The target is a prophage regulatory protein from Pseudomonadota, and the sequence here may be a single domain of it. The site combines a helical face carrying arginines, a loop containing prolines, and neighbouring strands with hydrophobic side chains.

Target sequence: MAEQLRYFLRLPKVIALSGRSRSWIYEAIRRGEFPAPISIGARSVAWTEQSIAEWQARCIEQSRKMAGGAQS

Starting nanobody (VHH): QLQLQESGPGLVKPSETLSLTCTVSGGSISSDGYLWSWIRQPPGKGLEWIGHITDLGNTYYNPSLKNRVTISVDTSKNQFSLKLSSVTAADTAVYYCARIDLGEDLSESRGQGTLVTVSS

All structures and binding outcomes here are computed, and none has been measured in an experiment. Numbering is sequential along each chain, with no antibody scheme applied. Every change is made in the binder, in its framework or its three binding loops (CDR1 to CDR3). Each mutant is built from and compared with the baseline, the best design so far.

## Mutant 1: position 60

Does changing tyrosine 60 to aspartate improve binding over the baseline?

Result: No, predicted binding declines. In CDR2, Tyr60 hydrogen-bonds to the backbone of target Ile29 and Phe34 and rests against Ile29, Gly32, Pro35 and Ala36. The mutant cannot be placed reliably on the target, perhaps because aspartate lacks the ring's reach and surface.

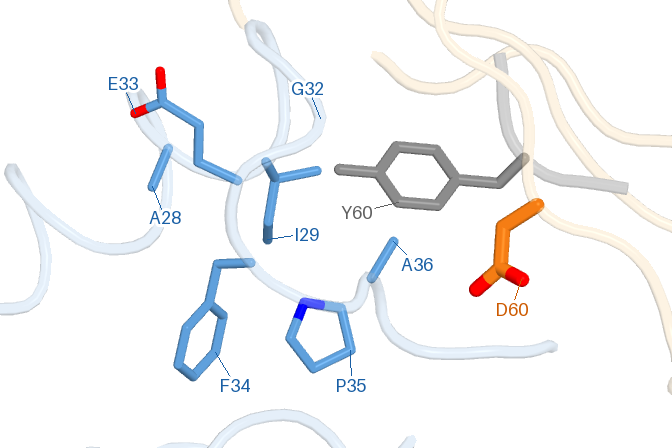
Tyrosine 60 (gray) to aspartate (orange), with target residues including Ile29, Phe34 and Pro35 in blue. Dashes in these pictures mark polar contacts in a single prediction; the text follows the consensus of the predictions, so the two can differ.

## Mutant 2: positions 32 and 58

Is changing aspartate 32 to arginine, with asparagine 58 to isoleucine, bad news for binding?

Result: No, the prediction is good news, and this becomes the baseline. In CDR1, Asp32 has no lasting contact, whereas Arg32 forms a salt bridge with target Glu27 and lies against target Arg30 despite their like charges. In CDR2, Ile58 keeps only the contact with target Arg31, giving up Arg30 and Gly32. Binder Ile39 also meets target Ser39, while binder Glu108 loses a backbone hydrogen bond to target Arg43. The salt bridge may explain the gain, but neither change is tested alone.

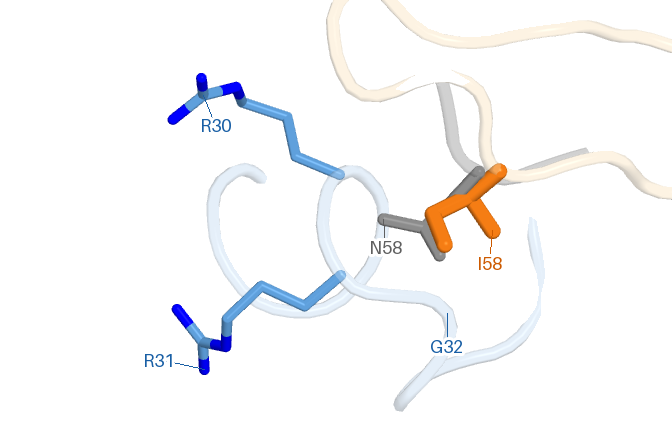
Asparagine 58 to isoleucine, beside target Arg30, Arg31 and Gly32.

## Mutant 3: position 106

Change leucine 106 to isoleucine: is binding stronger or weaker?

Result: Neither; it is predicted to be about equal, so Leu106 stays. Both isomers at this CDR3 position touch target Leu11, Val45 and Trp47, and only leucine reaches Tyr26. This hydrophobic patch apparently accepts either shape.

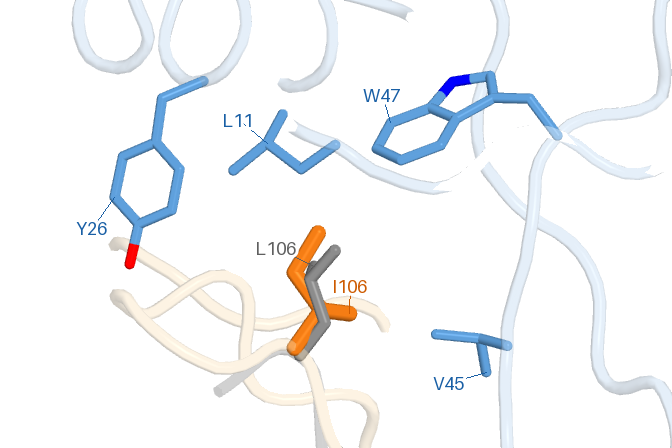
Leucine 106 to isoleucine, among target Leu11, Tyr26, Val45 and Trp47.

## Mutant 4: positions 58 and 100

Does binding improve when we change isoleucine 58 to glutamate and isoleucine 100 to glutamate?

Result: No, predicted binding declines sharply. In the baseline, Ile58 leans on target Arg31, and Ile100 in CDR3 on target Val45. The mutant has no dependable bound arrangement. A charge beside valine is a plausible cause, though the two changes cannot be separated.

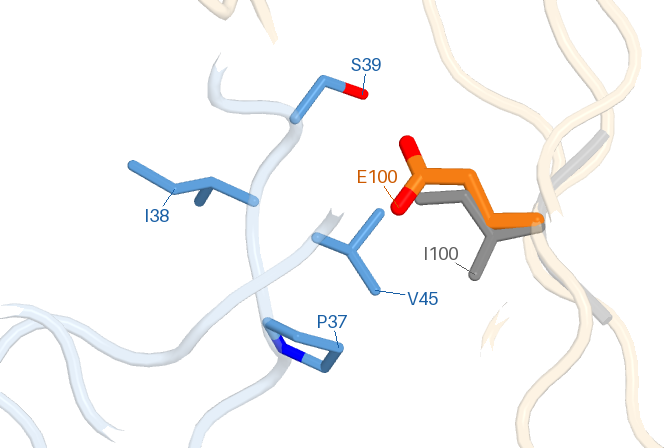
Isoleucine 100 to glutamate, overlaid on the baseline's pose near target Pro37, Ile38, Ser39 and Val45.

## Mutant 5: position 60

Would changing tyrosine 60 to tryptophan be bad news?

Result: Yes, very bad news for predicted binding. Tryptophan still lies along the target loop, at Gly32, Phe34, Pro35 and Ala36, but loses the contact with Ile29 and the hydrogen bonds to the target backbone. An aromatic ring seems insufficient without tyrosine's hydroxyl.

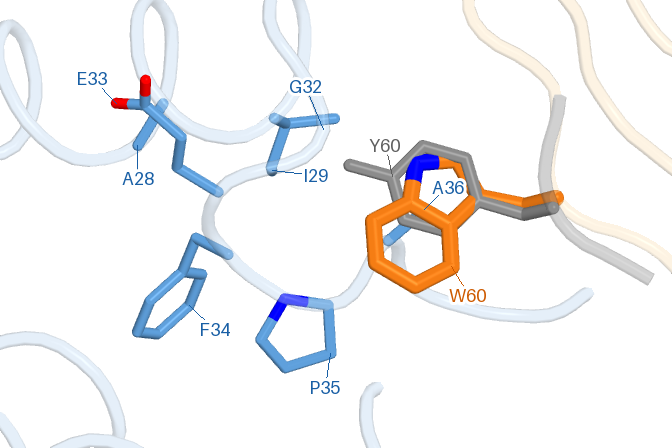
Tyrosine 60 to tryptophan, beside target Ile29 and the loop from Gly32 to Ala36.

## Mutant 6: positions 35 and 55

Which word fits binding after changing leucine 35 to isoleucine and aspartate 55 to tyrosine: stronger or weaker?

Result: Weaker, by a large predicted margin. Leu35 in CDR1 touches target Ile29 and Pro37, while Asp55 in CDR2 forms a salt bridge with target Arg30. Tyrosine cannot supply that charge, but the mutant's placement is too uncertain to read, and either change could be responsible.

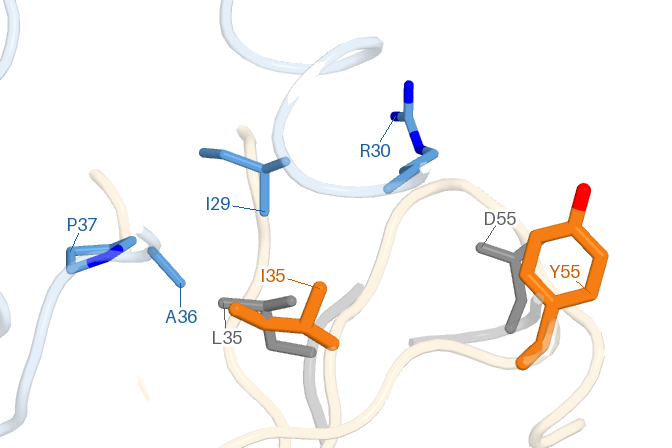
Leucine 35 to isoleucine and aspartate 55 to tyrosine, with target Ile29, Arg30, Ala36 and Pro37.

## Mutant 7: position 55

Does changing aspartate 55 to phenylalanine improve on the baseline?

Result: No, modelled binding declines. The ring rests on target Arg30, but the salt bridge is gone. Binder Leu35 and Leu56 also slip off target Pro37 and Arg30, respectively. A new backbone hydrogen bond from binder Arg32 to target Arg30 apparently fails to compensate.

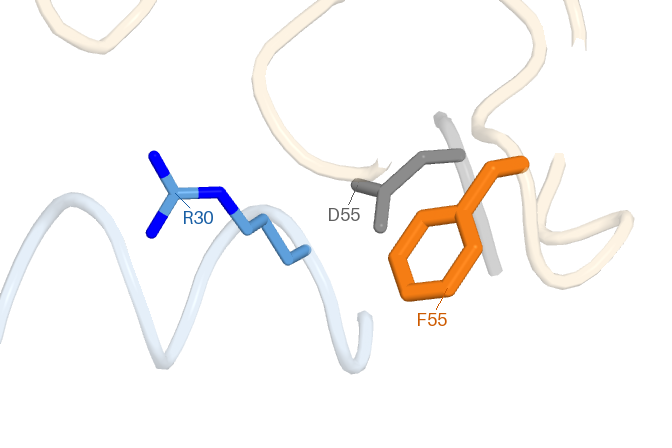
Aspartate 55 to phenylalanine, next to target Arg30.

## Mutant 8: positions 35 and 109

Is it bad news to change leucine 35 to glutamine and serine 109 to histidine?

Result: Yes, predicted binding suffers. Gln35 stays against target Pro37 and hydrogen-bonds to its backbone, but leaves Ile29. In CDR3, His109 loses serine's glancing contact with target Arg43. Binder Thr54 and Ile58 gain contacts with target Ile29 and Arg30, so added contacts alone do not ensure a gain. Which change costs more is unresolved.

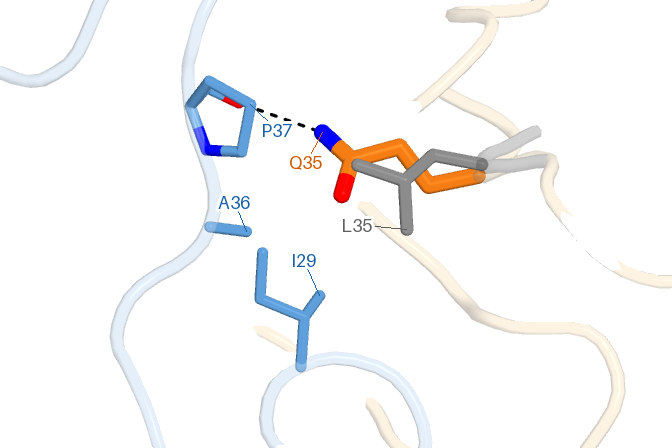
Leucine 35 to glutamine, near target Ile29, Ala36 and Pro37.

## Mutant 9: position 105

Stronger or weaker: what do you expect from changing aspartate 105 to phenylalanine?

Result: Stronger in the prediction, and Phe105 joins the baseline. Neither residue at this CDR3 position holds a consistent contact with the target in this comparison, so the contacts do not explain the gain.

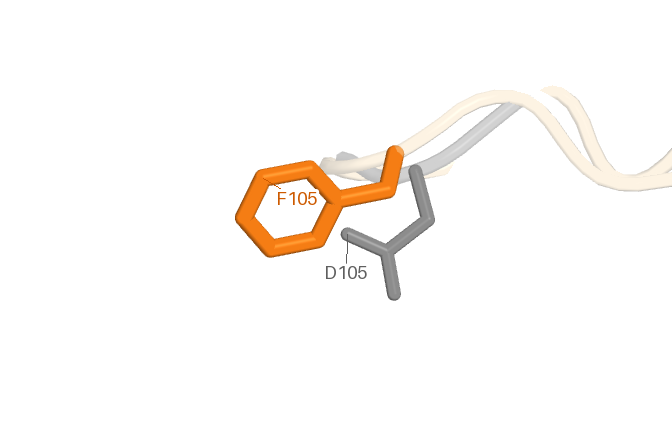
Aspartate 105 to phenylalanine, with no target residue close enough to draw.

## Mutant 10: position 103

Is binding improved by changing glycine 103 to glutamate?

Result: No, computed binding is on a par, and Gly103 stays. A hydrogen bond from this stretch of CDR3 backbone switches from target Tyr26 to Arg22. Binder Ile100, Leu102 and Phe105 gain hydrophobic contacts while binder Leu35 and Leu106 lose some, which may amount to an even trade.

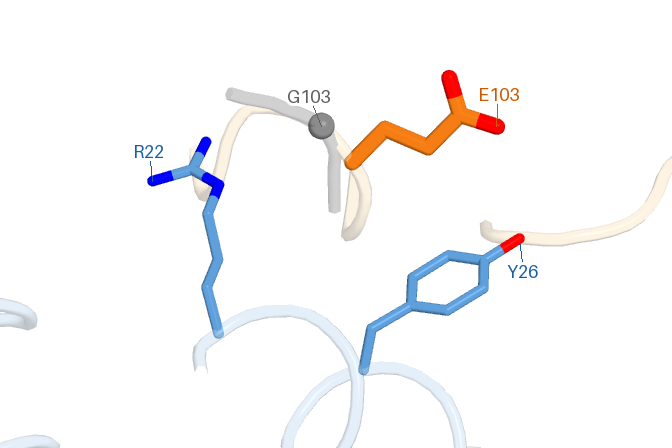
Glycine 103 to glutamate, with target Arg22 and Tyr26.

## Mutant 11: positions 55 and 109

Does changing aspartate 55 to glutamate, with serine 109 to alanine, spell bad news?

Result: Yes, it is bad news for modelled binding. Glu55 keeps the salt bridge with target Arg30, but binder Leu56 leaves target Arg31, and Ala109 no longer brushes target Arg43. The longer acid may displace its neighbour, although the alanine could also contribute.

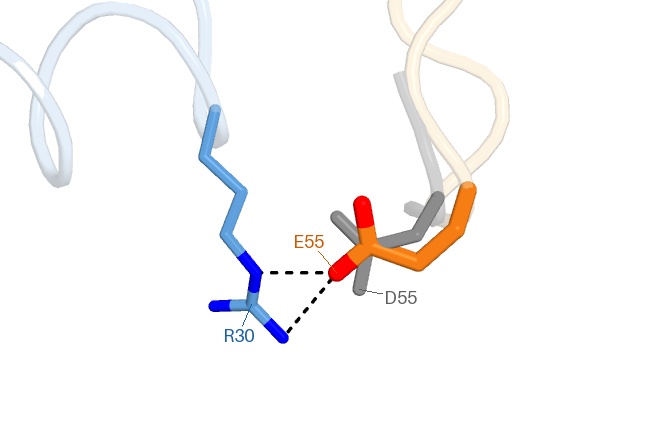
Aspartate 55 to glutamate, beside target Arg30.

## Mutant 12: position 106

Change leucine 106 to tyrosine: stronger binding or weaker?

Result: Weaker, as modelled. Tyrosine keeps target Trp47 but exchanges Tyr26 and Val45 for Leu11 and Pro37. Binder Leu35 loses target Pro37, and the hydrogen bond to target Tyr26 passes from binder Gly103 to Gly33. Since isoleucine is tolerated, the patch may prefer a compact aliphatic side chain.

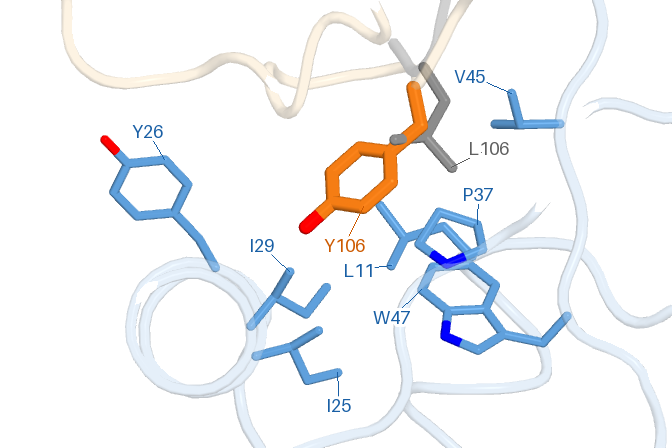
Leucine 106 to tyrosine, among target residues including Leu11, Tyr26, Pro37, Val45 and Trp47.

## Mutant 13: position 60

With Phe105 now in the baseline, does changing tyrosine 60 to tryptophan improve binding?

Result: No, predicted binding again falls steeply. The contact with target Ile29 and the hydrogen bonds to the backbone of Ile29 and Phe34 disappear as before. Seeing this in a second background supports the inference that the hydroxyl matters.

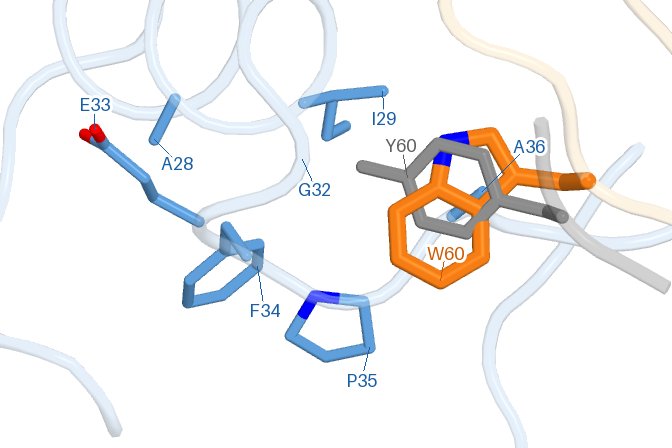
Tyrosine 60 to tryptophan, with target residues including Ile29, Gly32, Phe34 and Pro35.

## Mutant 14: position 107

Is changing serine 107 to glutamate bad news for the binder?

Result: No, it is good news for predicted binding, and Glu107 enters the baseline. In CDR3, Ser107 only grazes target Arg43. Glutamate lies against that arginine, pairs with it backbone to backbone, and hydrogen-bonds to target Ser39.

The loop also seems to reseat. Binder Leu102 reaches target Ile29, and binder Phe105 reaches target Leu11 and Arg22, while some contacts with target Tyr26 and Pro37 lapse. The gain may reflect both the new bonds and this shift.

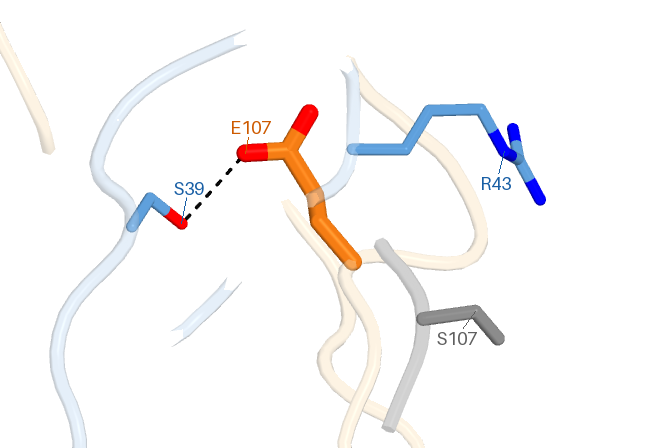
Serine 107 to glutamate, beside target Ser39 and Arg43.

## Mutant 15: positions 35 and 100

Is binding stronger or weaker after changing leucine 35 to asparagine and isoleucine 100 to aspartate?

Result: Far weaker in the prediction. In the baseline, Leu35 skims target Ile29, Ala36 and Pro37, and Ile100 sits on target Val45. No convincing complex emerges for the mutant. Polar groups probably suit these nonpolar surfaces poorly, but neither change can be singled out.

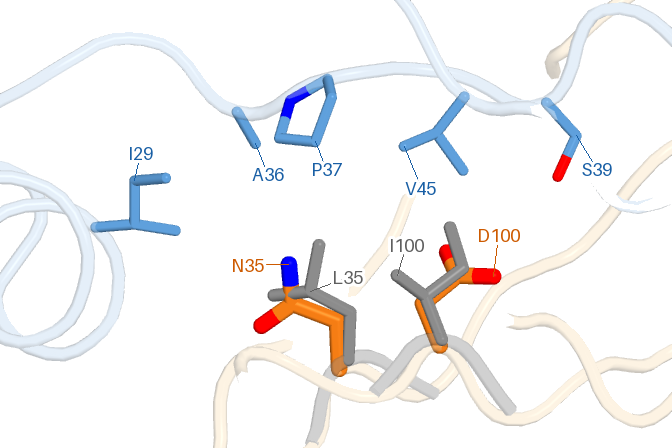
Isoleucine 100 to aspartate and leucine 35 to asparagine, overlaid on the baseline's pose near target Ile29, Pro37 and Val45.

## Mutant 16: position 107

Do we improve binding by changing glutamate 107 to arginine?

Result: No, computed binding declines. Arginine loses the hold on target Ser39 and Arg43, and binder Leu102 and Phe105 give up the contacts that arrived with glutamate. Repulsion from target Arg43 is a reasonable explanation.

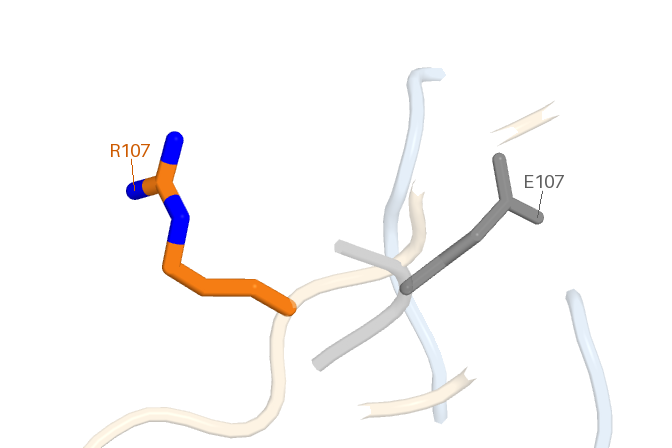
Glutamate 107 to arginine, with the baseline binder overlaid on the mutant's pose and no target residue close enough to draw.

## Mutant 17: position 33

Would it be bad news to change glycine 33 to leucine?

Result: Yes, the prediction is unfavourable. Gly33 in CDR1 lightly touches target Tyr26 and Arg30, whereas leucine finds no stable partner. Binder Leu102 and Phe105 lose contacts as Gly103 and Leu106 gain others. The added bulk may alter how the whole binder sits.

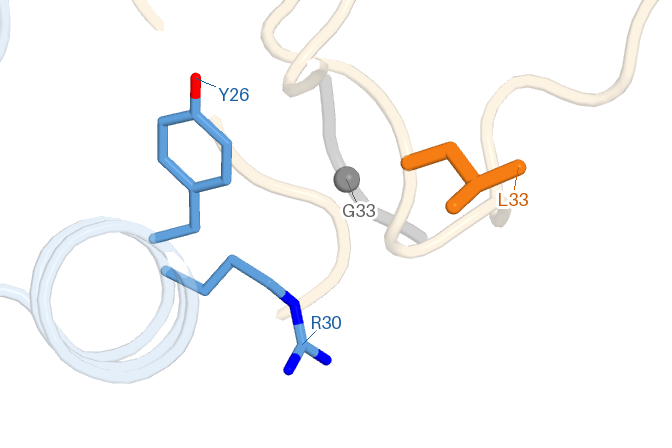
Glycine 33 to leucine, near target Tyr26 and Arg30.

## Mutant 18: position 55

Which word fits binding when we change aspartate 55 to serine: stronger or weaker?

Result: Weaker, and the predicted loss is large. Serine hydrogen-bonds to target Arg30 but cannot form a salt bridge, and CDR3 contacts shift from target Leu11, Arg22 and Ile29 toward Tyr26. Together with the phenylalanine mutant, this suggests that the negative charge matters.

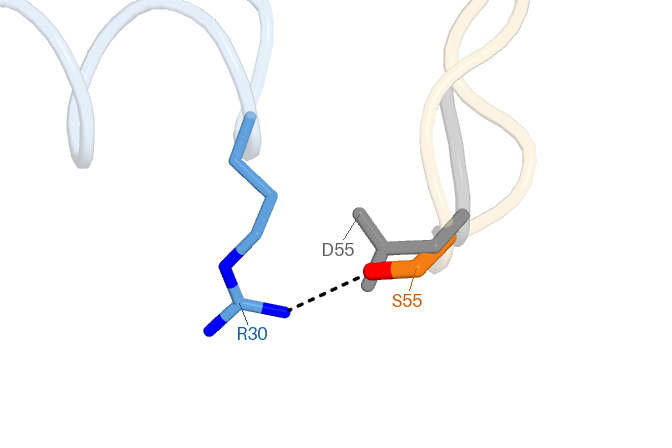
Aspartate 55 to serine, next to target Arg30.

## Mutant 19: position 35

Does changing leucine 35 to glutamate improve binding over the baseline?

Result: No, modelled binding drops greatly. Both side chains only skim target Ile29, Ala36 and Pro37. Binder Phe105 gains target Tyr26 and binder Leu56 loses target Arg31, which hardly explains so large a fall. The likely cost is shielding a charge from water beside a nonpolar surface.

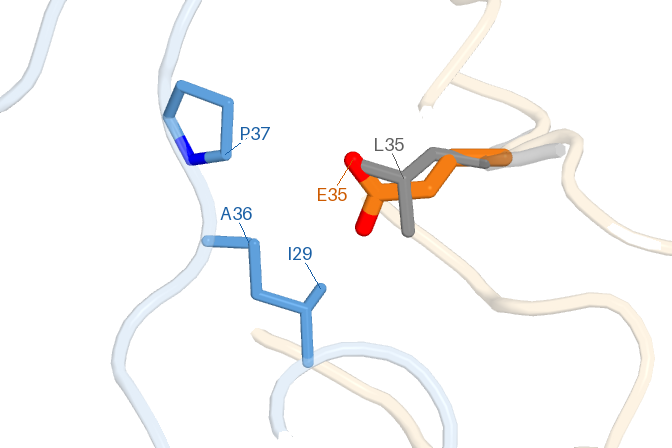
Leucine 35 to glutamate, near target Ile29, Ala36 and Pro37.

## What the target wants

The best design overall is mutant 14, predicted to bind far better than the starting nanobody. It carries aspartate 32 to arginine, asparagine 58 to isoleucine, aspartate 105 to phenylalanine and serine 107 to glutamate.

Final sequence: QLQLQESGPGLVKPSETLSLTCTVSGGSISSRGYLWSWIRQPPGKGLEWIGHITDLGITYYNPSLKNRVTISVDTSKNQFSLKLSSVTAADTAVYYCARIDLGEFLEESRGQGTLVTVSS

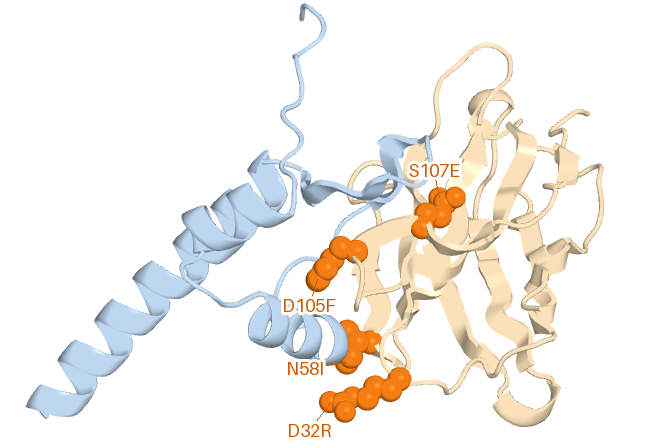
The whole final complex, with the target pale blue, the binder pale orange and side chains that differ from the start as orange spheres.

Along the target's helix and loop, the predictions favor binder Tyr60, which combines ring packing with hydrogen bonds to the target backbone, and a short acid, Asp55, opposite target Arg30. They also favor binder Arg32 near target Glu27 and binder Ile58 against target Arg31, though only as a tested pair.

In CDR3, they favor Glu107 beside target Ser39 and Arg43, leucine or isoleucine at 106, and Phe105, which in the final model lies against target Leu11, Arg22, Ile25, Ile29 and Trp47. Nonpolar side chains appear preferable at binder positions 35 and 100, although the evidence for 100 comes only from paired changes.

The predictions argue against replacing binder Tyr60 or Asp55, adding bulk at 33 or 106, placing a positive charge at 107, or putting an acid at 35 and probably 100. Even a position that scarcely touches this target can be a costly place for a charge.